The target is an HU family DNA-binding protein from Bacteroidaceae.

Target sequence: MRKKELLTRIAHKTGKKRDDVRIIVEELIAEMKETMISGENIYIRGFGSFVTKKRASKIARNIKANCGFVVPSHNVAVFKPCKEFAGKVRGTI

Starting antibody Fv, numbered sequentially along each chain: VH: EVQLVQSGPELKKPGASVKVSCKASGYNITDYFINWVRQAPGQGLEWMGWIATDDGETTYADDFKGRFVFSLDTSVSTAYLQISSLKAEDTAVYYCERQSEESNWGQGTLVTVSS VL: DIQVTQSPSSLSASVGDRVTITCITSTDVFSRINWYQQKPGKVPKLLISGTTNLVPGVPSRFSGSGSGTDFTLTISSLQPEDVATYYCLQLYKLTSTFGQGTKVEIK

Co-folded model of the target and the binder:
């Protein structure tokens, strides 16, 4: 499902102007990106959290050269759904 | 004041076509979807579908896929419902409705199909 | 399309009675239910949006409740001007479906 269909469903159910829905949703997405890029996590009750995790350095091997090289540590953005949401998606509740 | 003014009653024979108009005033027609709703005599409301008035995208209920076509002319702030190959069971009042928090309705257009 | 069944099809009650109309959907609609009133010879009018949200100007004797697939419109004290047919509408996805309607009359 793409963003336009999400916006259309929101407009359909709320009776709001679809263009106003688009502006607000696009700004929400931009704010969430900016917040996480700046190093802050986002916590939304009943939905989940958007957090940055640091991946550790690791050594990878070049089998042909019989040597290793380092993959540096880096940050990744991760979504962690709350338990109720995750359970409903899984089908366990 | 938001108003949806529909075209007048139509009397048609089976197999003909009809085009019902719905003229919007008091707001910019491109701001809100227009729903079409049917009500056969003595019967309940049936949701037919909507047209997104900003880009012309349409959605139809399953029973209205085929002979029913929604269209829009923003230059005259008017939405249209066209029904082709009319059948006796198409006899009904047809409403346009602005999909909004207020839910504004047109006055309805009676289409009668008789042989 | 999601199927919507209303009950009862009609009812007759006295002024001041509590009236309850139910609406059952074929799938969970996540509380995306509106209620409409259509008085004889008039166009429909929105009473309640999103299961519970009373539209401004609608008398407070009207209320909505429910979740999942089961939804209720309640008129706490029926008035003569409430003679009408009432419809629920699901609007969960891109399509909508009306219930078949409930005709309310005064004894």
């Amino acid at each position: 499902m793409r963003k336009k269909e999400l916006l259309t469903r929101i407009a359909h159910k709320t009776g709001k102007k679809r263009d106003d829905v688009r502006i607000i949703v696009e700004e929400l997405i931009a704010e969430m990106k900016e917040t996480m890029i700046s190093g802050e996590n986002i916590y939304i009750r009943g939905f989940g959290s958007f957090v940055t995790k640091k991946r550790a350095s690791k050594i990878a091997r070049n089998i042909k050269a019989n040597c290793g090289f380092v993959v540096p540590s880096h940050n990744v953005a991760v979504f962690k759904p709350c338990k109720e949401f995750a359970g409903k998606v899984r089908g366990t509740i | 004041e938001v108003q949806l003014v529909q075209s007048g009653p139509e009397l048609k024979k089976p197999g003909a076509s009809v085009k019902v108009s719905c003229k919007a005033s008091g707001y910019n027609i491109t701001d809100y979807f227009i729903n079409w709703v049917r009500q056969a005599p003595g019967q309940g409301l049936e949701w037919m579908g909507w047209i997104a008035t900003d880009d012309g995208e349409t959605t139809y209920a399953d029973d209205f896929k085929g002979r029913f076509v929604f269209s829009l002319d923003t230059s005259v702030s008017t939405a249209y419902l066209q029904i082709s190959s009319l059948k006796a069971e198409d006899t009904a009042v047809y409403y346009c409705e602005r999909q909004s928090e207020e839910s504004n309705w047109g006055q309805g257009t009676l289409v009668t199909v008789s042989s | 399309d999601i199927q919507v069944t209303q009950s009862p099809s009609s009812l007759s009650a006295s002024v001041g009675d509590r009236v309850t109309i139910t609406c059952i959907t074929s799938t969970d609609v996540f509380s995306r239910i509106n209620w409409y009133q259509q008085k004889p010879g008039k166009v429909p009018k929105l009473l309640i949006s999103g299961t519970t949200n009373l539209v401004p100007g609608v008398p407070s004797r009207f209320s909505g409740s429910g979740s999942g697939t089961d939804f209720t419109l309640t008129i706490s004290s029926l008035q003569p001007e409430d003679v009408a047919t009432y419809y629920c509408l699901q609007l969960y996805k891109l399509t909508s479906t009306f219930g078949q309607g409930t005709k309310v009359e005064i004894k």

All structures and outcomes here are computed, and none has been tested experimentally.

## Variant 1: heavy-chain F33Q

Heavy-chain F33Q is predicted to be damaging, so the starting design remains the running best. In CDR-H1, F33 packs against target T8 and R18. The glutamine variant cannot be placed reliably, but a flexible, polar side chain is probably a poor substitute for the flat, nonpolar ring.

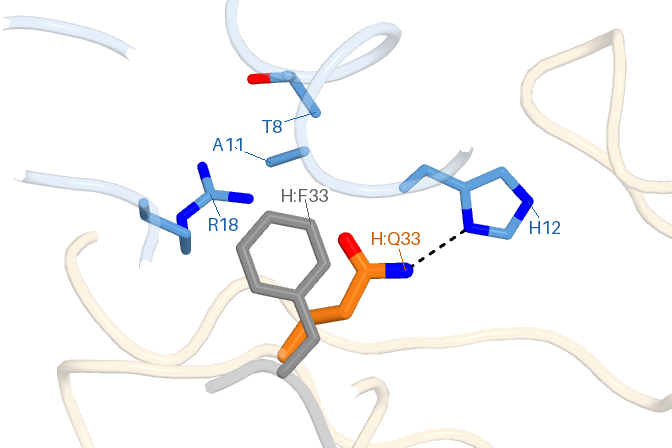
Heavy-chain F33Q with target T8, A11, H12 and R18, showing the old side chain in gray, the new one in orange and target residues in blue. Only one of the repeated predictions is pictured each time, with dashes for its possible hydrogen bonds; the text follows the consensus of the predictions, so the two can differ.

## Variant 2: light-chain L94Y

Computed binding goes down with light-chain L94Y, which is discarded. This CDR-L3 leucine lies against E5, T8 and R9 on a target helix. Tyrosine keeps that packing and adds a hydrogen bond to the E5 backbone, so the contacts do not explain the decline.

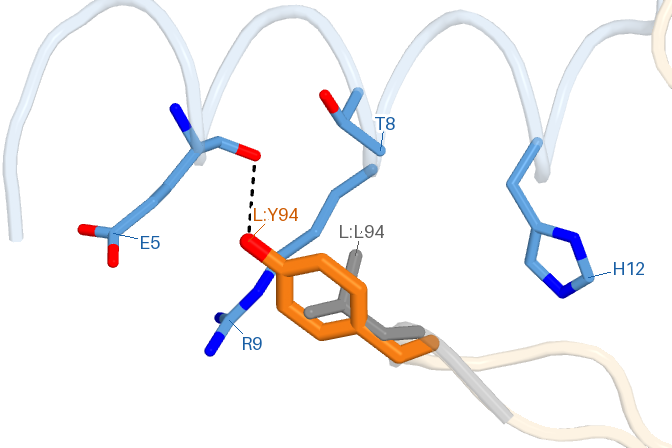
Light-chain L94Y with target E5, T8, R9 and H12.

## Variant 3: heavy-chain F33Y

Heavy-chain F33Y is strongly disfavored by the calculation and is dropped. Tyrosine only adds a hydroxyl to the ring that meets target T8 and R18, yet the binding mode becomes uncertain. Together with F33Q, this suggests a site that accommodates polar groups poorly.

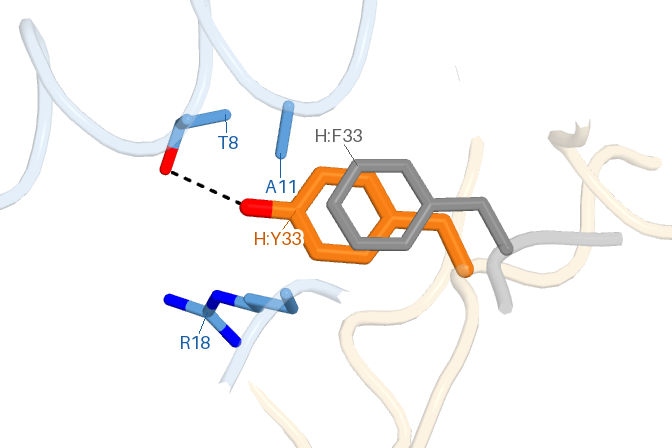
Heavy-chain F33Y with target T8, A11 and R18.

## Variant 4: heavy-chain D54Y

Predicted affinity falls with heavy-chain D54Y, and the aspartate stays. In CDR-H2, D54 forms a salt bridge with target R18. No dependable pose emerges for tyrosine, which is bulkier and lacks the negative charge that pairing requires.

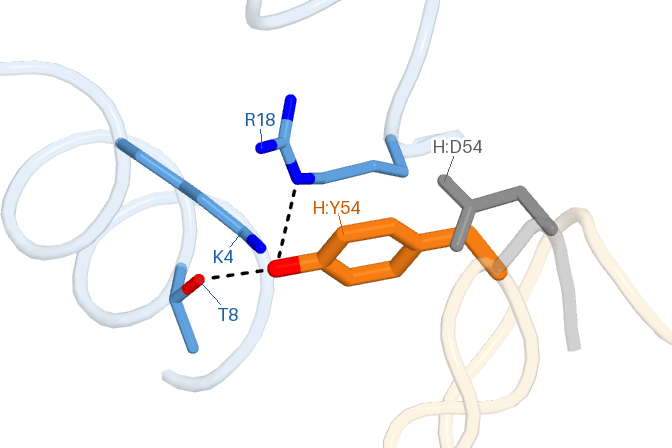
Heavy-chain D54Y with target K4, T8 and R18.

## Variant 5: light-chain Y92F

Light-chain Y92F is predicted to be tolerated, without displacing the running best. Y92 in CDR-L3 hydrogen-bonds to target K13 through its backbone, whereas phenylalanine only grazes that lysine. Neither this bond nor the hydroxyl appears essential.

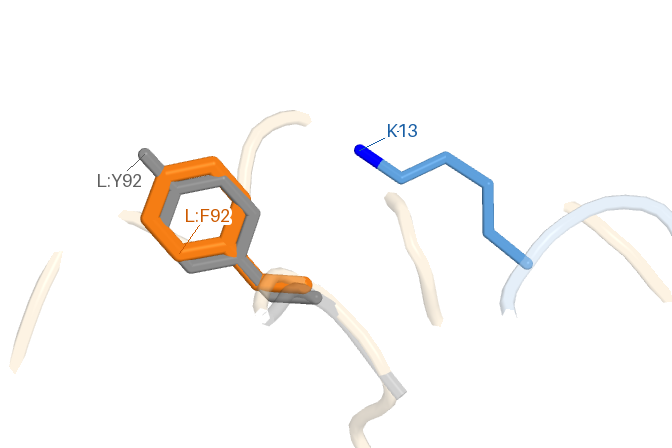
Light-chain Y92F with target K13.

## Variant 6: light-chain L91W

Light-chain L91W is computed to be highly unfavorable and is rejected. L91 in CDR-L3 rests on H12 and K13, near the end of a target helix. The tryptophan variant has no well-defined position on the target, perhaps because its double ring is too large for this space.

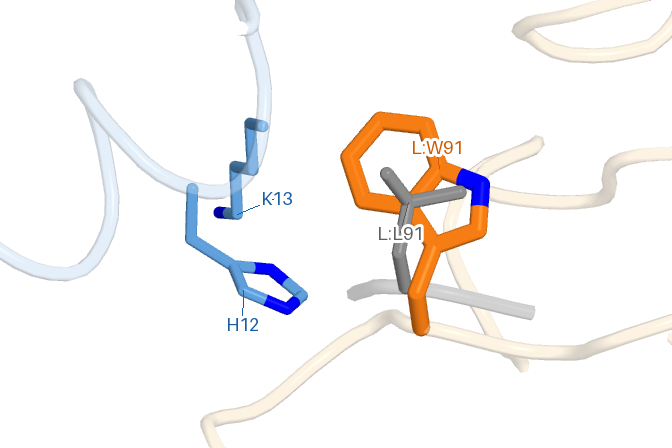
Light-chain L91W with target H12 and K13.

## Variant 7: light-chain L91I

Computed binding holds about steady with light-chain L91I, and leucine is retained. Isoleucine still packs against target K13 but gives up the H12 contact. The contrast with tryptophan suggests that an aliphatic side chain of modest size matters more than its exact branching.

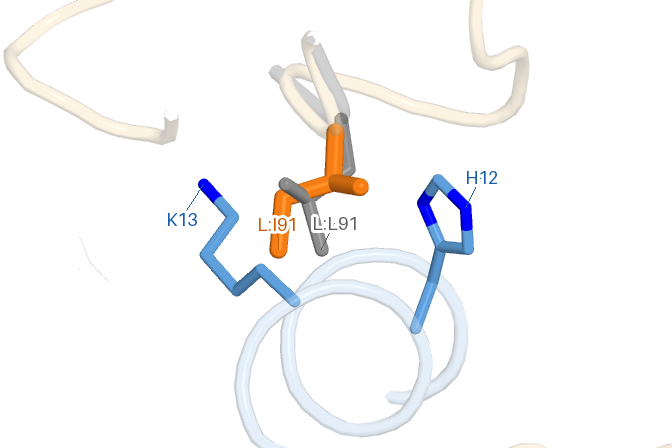
Light-chain L91I with target H12 and K13.

## Variant 8: light-chain K93D

Light-chain K93D leaves predicted affinity essentially unchanged and is not adopted. The CDR-L3 lysine packs against target R9 and hydrogen-bonds to target H12 through its backbone. Aspartate keeps only the hydrogen bond. Although its charge complements arginine, no salt bridge forms.

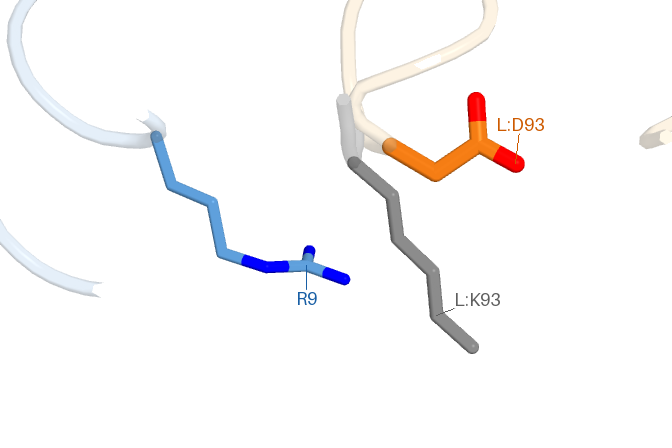
Light-chain K93D with target R9.

## Variant 9: heavy-chain D55R

The calculation disfavors heavy-chain D55R, so the running best stands. D55 in CDR-H2 makes salt bridges to both K4 and R18 of the target. The arginine variant cannot be positioned with confidence, plausibly because it trades attraction to these two positive residues for repulsion.

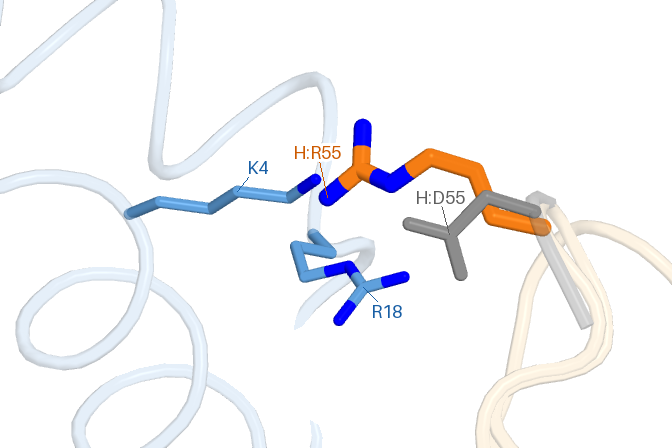
Heavy-chain D55R with target K4 and R18.

## Variant 10: light-chain S96Y

Light-chain S96Y is computed to be neutral and is not carried forward. Like the original CDR-L3 serine, tyrosine hydrogen-bonds to target H12. It also packs against that histidine, as heavy-chain F33, W50 and Q99 now do. However, light-chain L91 loses its packing on target K13, and light-chain K93 loses its backbone bond to H12. These gains and losses may cancel.

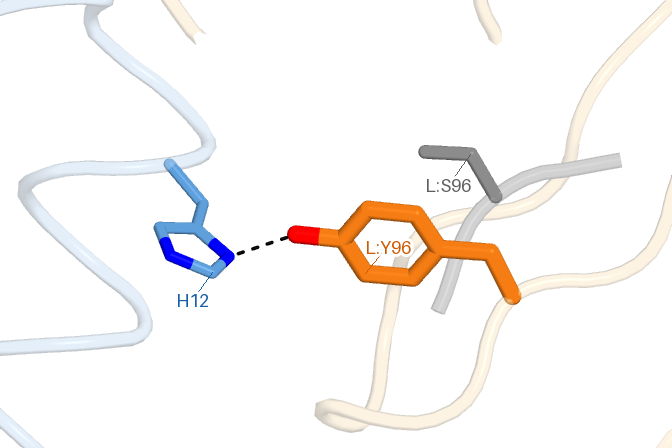
Light-chain S96Y with target H12.

## Variant 11: heavy-chain D55F

Predicted affinity falls sharply with heavy-chain D55F, which is set aside. Phenylalanine cannot reproduce the salt bridges to target K4 and R18, and the modelled arrangement is unreliable. Since both a positive and a nonpolar replacement fare poorly, the negative charge is probably what this position contributes.

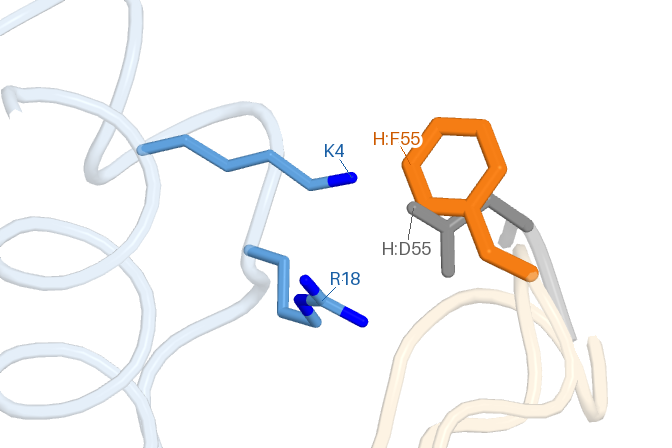
Heavy-chain D55F with target K4 and R18.

## Variant 12: light-chain R32K

Light-chain R32K is predicted to be tolerated but offers no gain, so arginine remains. R32 in CDR-L1 packs against target K13, bringing two positive charges close together. Lysine preserves the packing without that close approach, which suggests that the repulsion costs little.

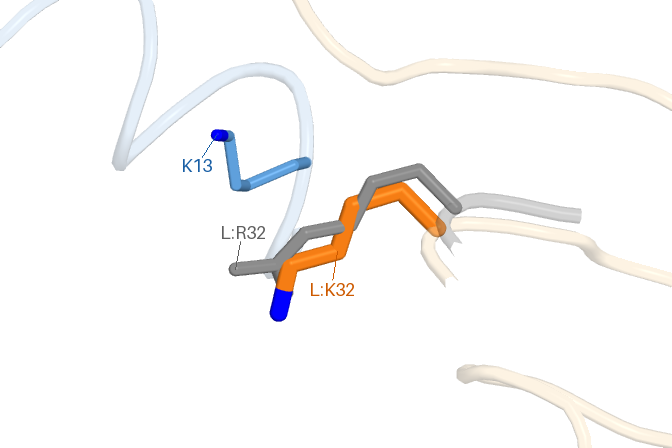
Light-chain R32K with target K13.

## Variant 13: heavy-chain Q99G

Heavy-chain Q99G is predicted to be advantageous and becomes the running best. The CDR-H3 glutamine hydrogen-bonds to the backbone of target H12, while glycine forgoes that bond and only brushes target G15. On the light chain, the backbone hydrogen bond to H12 passes from K93 to T95. Removing the side chain may give the loops room or flexibility to settle better around the histidine.

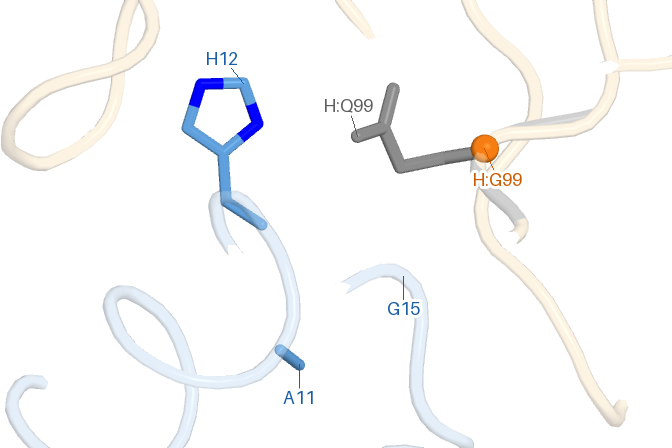
Heavy-chain Q99G with target A11, H12 and G15.

## Variant 14: light-chain V29E

Computed binding goes up when light-chain V29E is added, and the running best now carries both mutations. The CDR-L1 valine has no consistent target contact. Glutamate forms a salt bridge with K88 in the target's C-terminal helix, although it also approaches the negatively charged target E84.

Elsewhere, heavy-chain F33 gains packing on target H12, and heavy-chain W50 gains a hydrogen bond to it. The backbone of light-chain F30 hydrogen-bonds to target K13, and light-chain R32 no longer holds its charge close to that lysine. The benefit may come from the new charge pair, these adjustments or both.

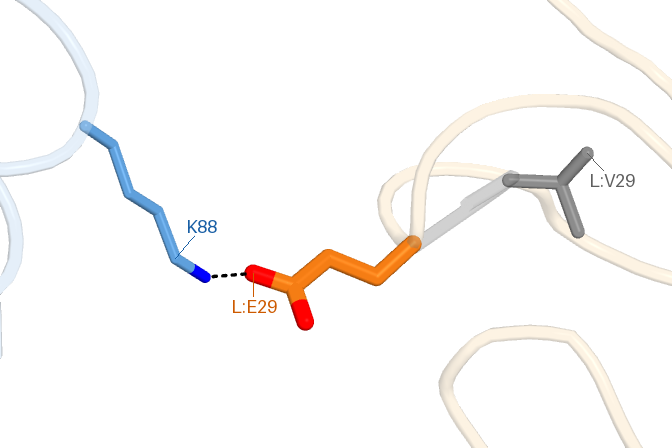
Light-chain V29E with target K88, with the old binder laid onto the new pose.

## Variant 15: light-chain S96D

Light-chain S96D is computed to be unfavorable relative to the new running best and is dropped. Aspartate still hydrogen-bonds to target H12, but light-chain L91 loses its packing on the histidine and light-chain T95 its backbone bond. Given that tyrosine is tolerated in the starting design, charge is a likelier problem than size.

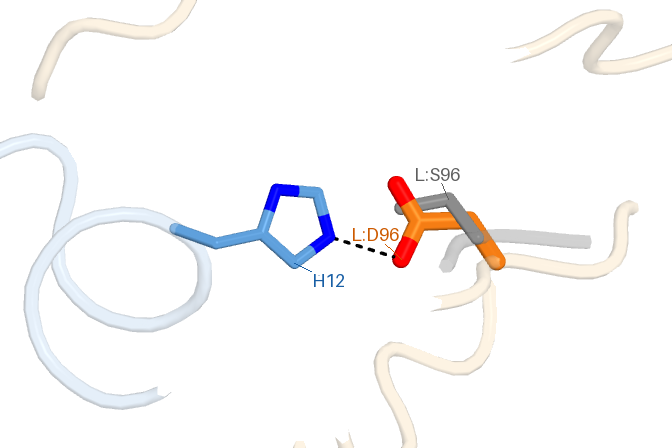
Light-chain S96D with target H12.

## Variant 16: heavy-chain S100N

Predicted affinity hardly moves with heavy-chain S100N, and serine is kept. This CDR-H3 residue only skims G15 in a target loop. The larger asparagine packs against it, but the added contact with a residue that has no side chain apparently contributes little.

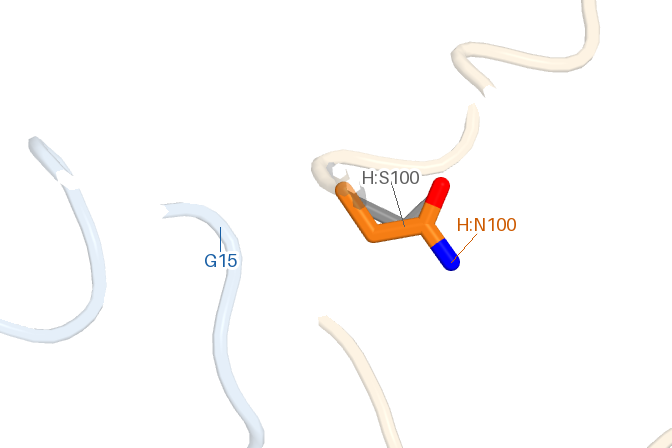
Heavy-chain S100N with target G15.

## Variant 17: heavy-chain F33L

Computed binding goes down with heavy-chain F33L, leaving the running best unchanged. F33 now spans target T8, H12 and R18, whereas leucine reaches only H12. Heavy-chain D54 gains packing on R18, but heavy-chain W50 loses its hydrogen bond to H12. All three replacements at this position point to a need for both the breadth and the nonpolar character of phenylalanine.

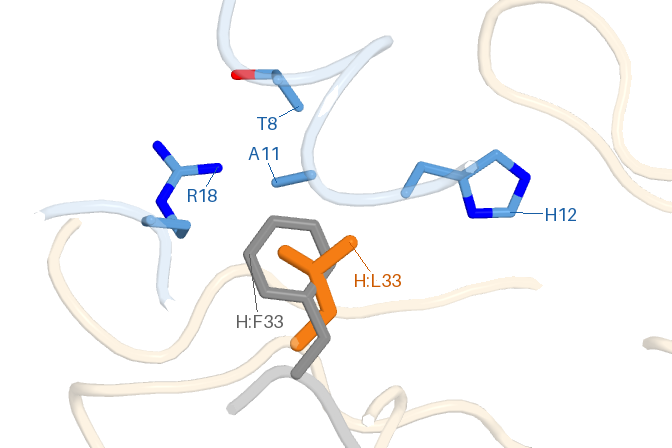
Heavy-chain F33L with target T8, A11, H12 and R18.

## Variant 18: heavy-chain E101D

Heavy-chain E101D is predicted to be tolerated, with no clear advantage, and is not adopted. The shorter acid preserves this CDR-H3 position's packing and salt bridge with target K16, and adds a hydrogen bond between its backbone and that of target G15. Either side-chain length seems adequate for reaching the lysine.

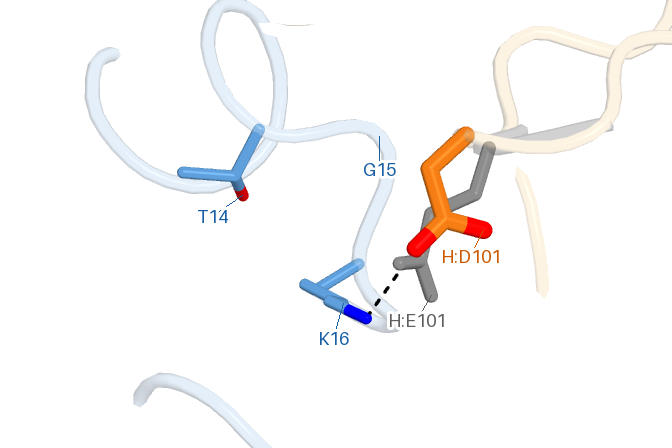
Heavy-chain E101D with target T14, G15 and K16.

## Final design

The best design overall is variant 14, which combines heavy-chain Q99G and light-chain V29E. The calculation favors it by a large margin over the starting design, although confidence in its modelled interface is moderate.

Final sequence: VH: EVQLVQSGPELKKPGASVKVSCKASGYNITDYFINWVRQAPGQGLEWMGWIATDDGETTYADDFKGRFVFSLDTSVSTAYLQISSLKAEDTAVYYCERGSEESNWGQGTLVTVSS VL: DIQVTQSPSSLSASVGDRVTITCITSTDEFSRINWYQQKPGKVPKLLISGTTNLVPGVPSRFSGSGSGTDFTLTISSLQPEDVATYYCLQLYKLTSTFGQGTKVEIK

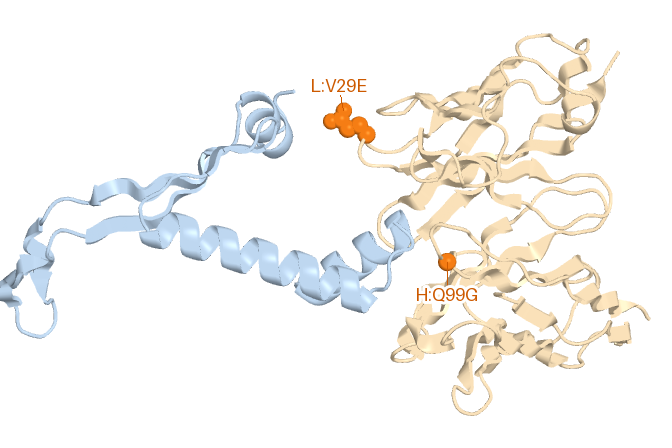
The whole final complex, with the target in pale blue, the binder in pale orange and the mutated positions, heavy-chain Q99G and light-chain V29E, as orange spheres.

## What the predictions favor

The predictions favor acidic side chains facing this target's lysines and arginines. Heavy-chain D54, D55 and E57 surround target R18, with D55 also engaging K4, and replacing either aspartate is predicted to be damaging. Heavy-chain D31 pairs with target K17, either acid at heavy-chain 101 with target K16, and light-chain E29 with target K88. The roles of D31 and E57 rest on modelled contacts alone.

Around target T8, H12 and K13, close fit appears to matter most. The calculation prefers phenylalanine at heavy-chain 33, glycine over glutamine at heavy-chain 99, leucine or isoleucine at light-chain 91, and leucine over tyrosine at light-chain 94. Heavy-chain W50 and light-chain T95 and S96 supply hydrogen bonds to H12, with uncharged polar side chains suiting light-chain 96.

The predictions argue against losing negative charge near target R18, placing polar or smaller residues at heavy-chain 33, adding large rings at light-chain 91 or 94, and putting aspartate at light-chain 96. An extra contact alone is not enough to raise computed binding.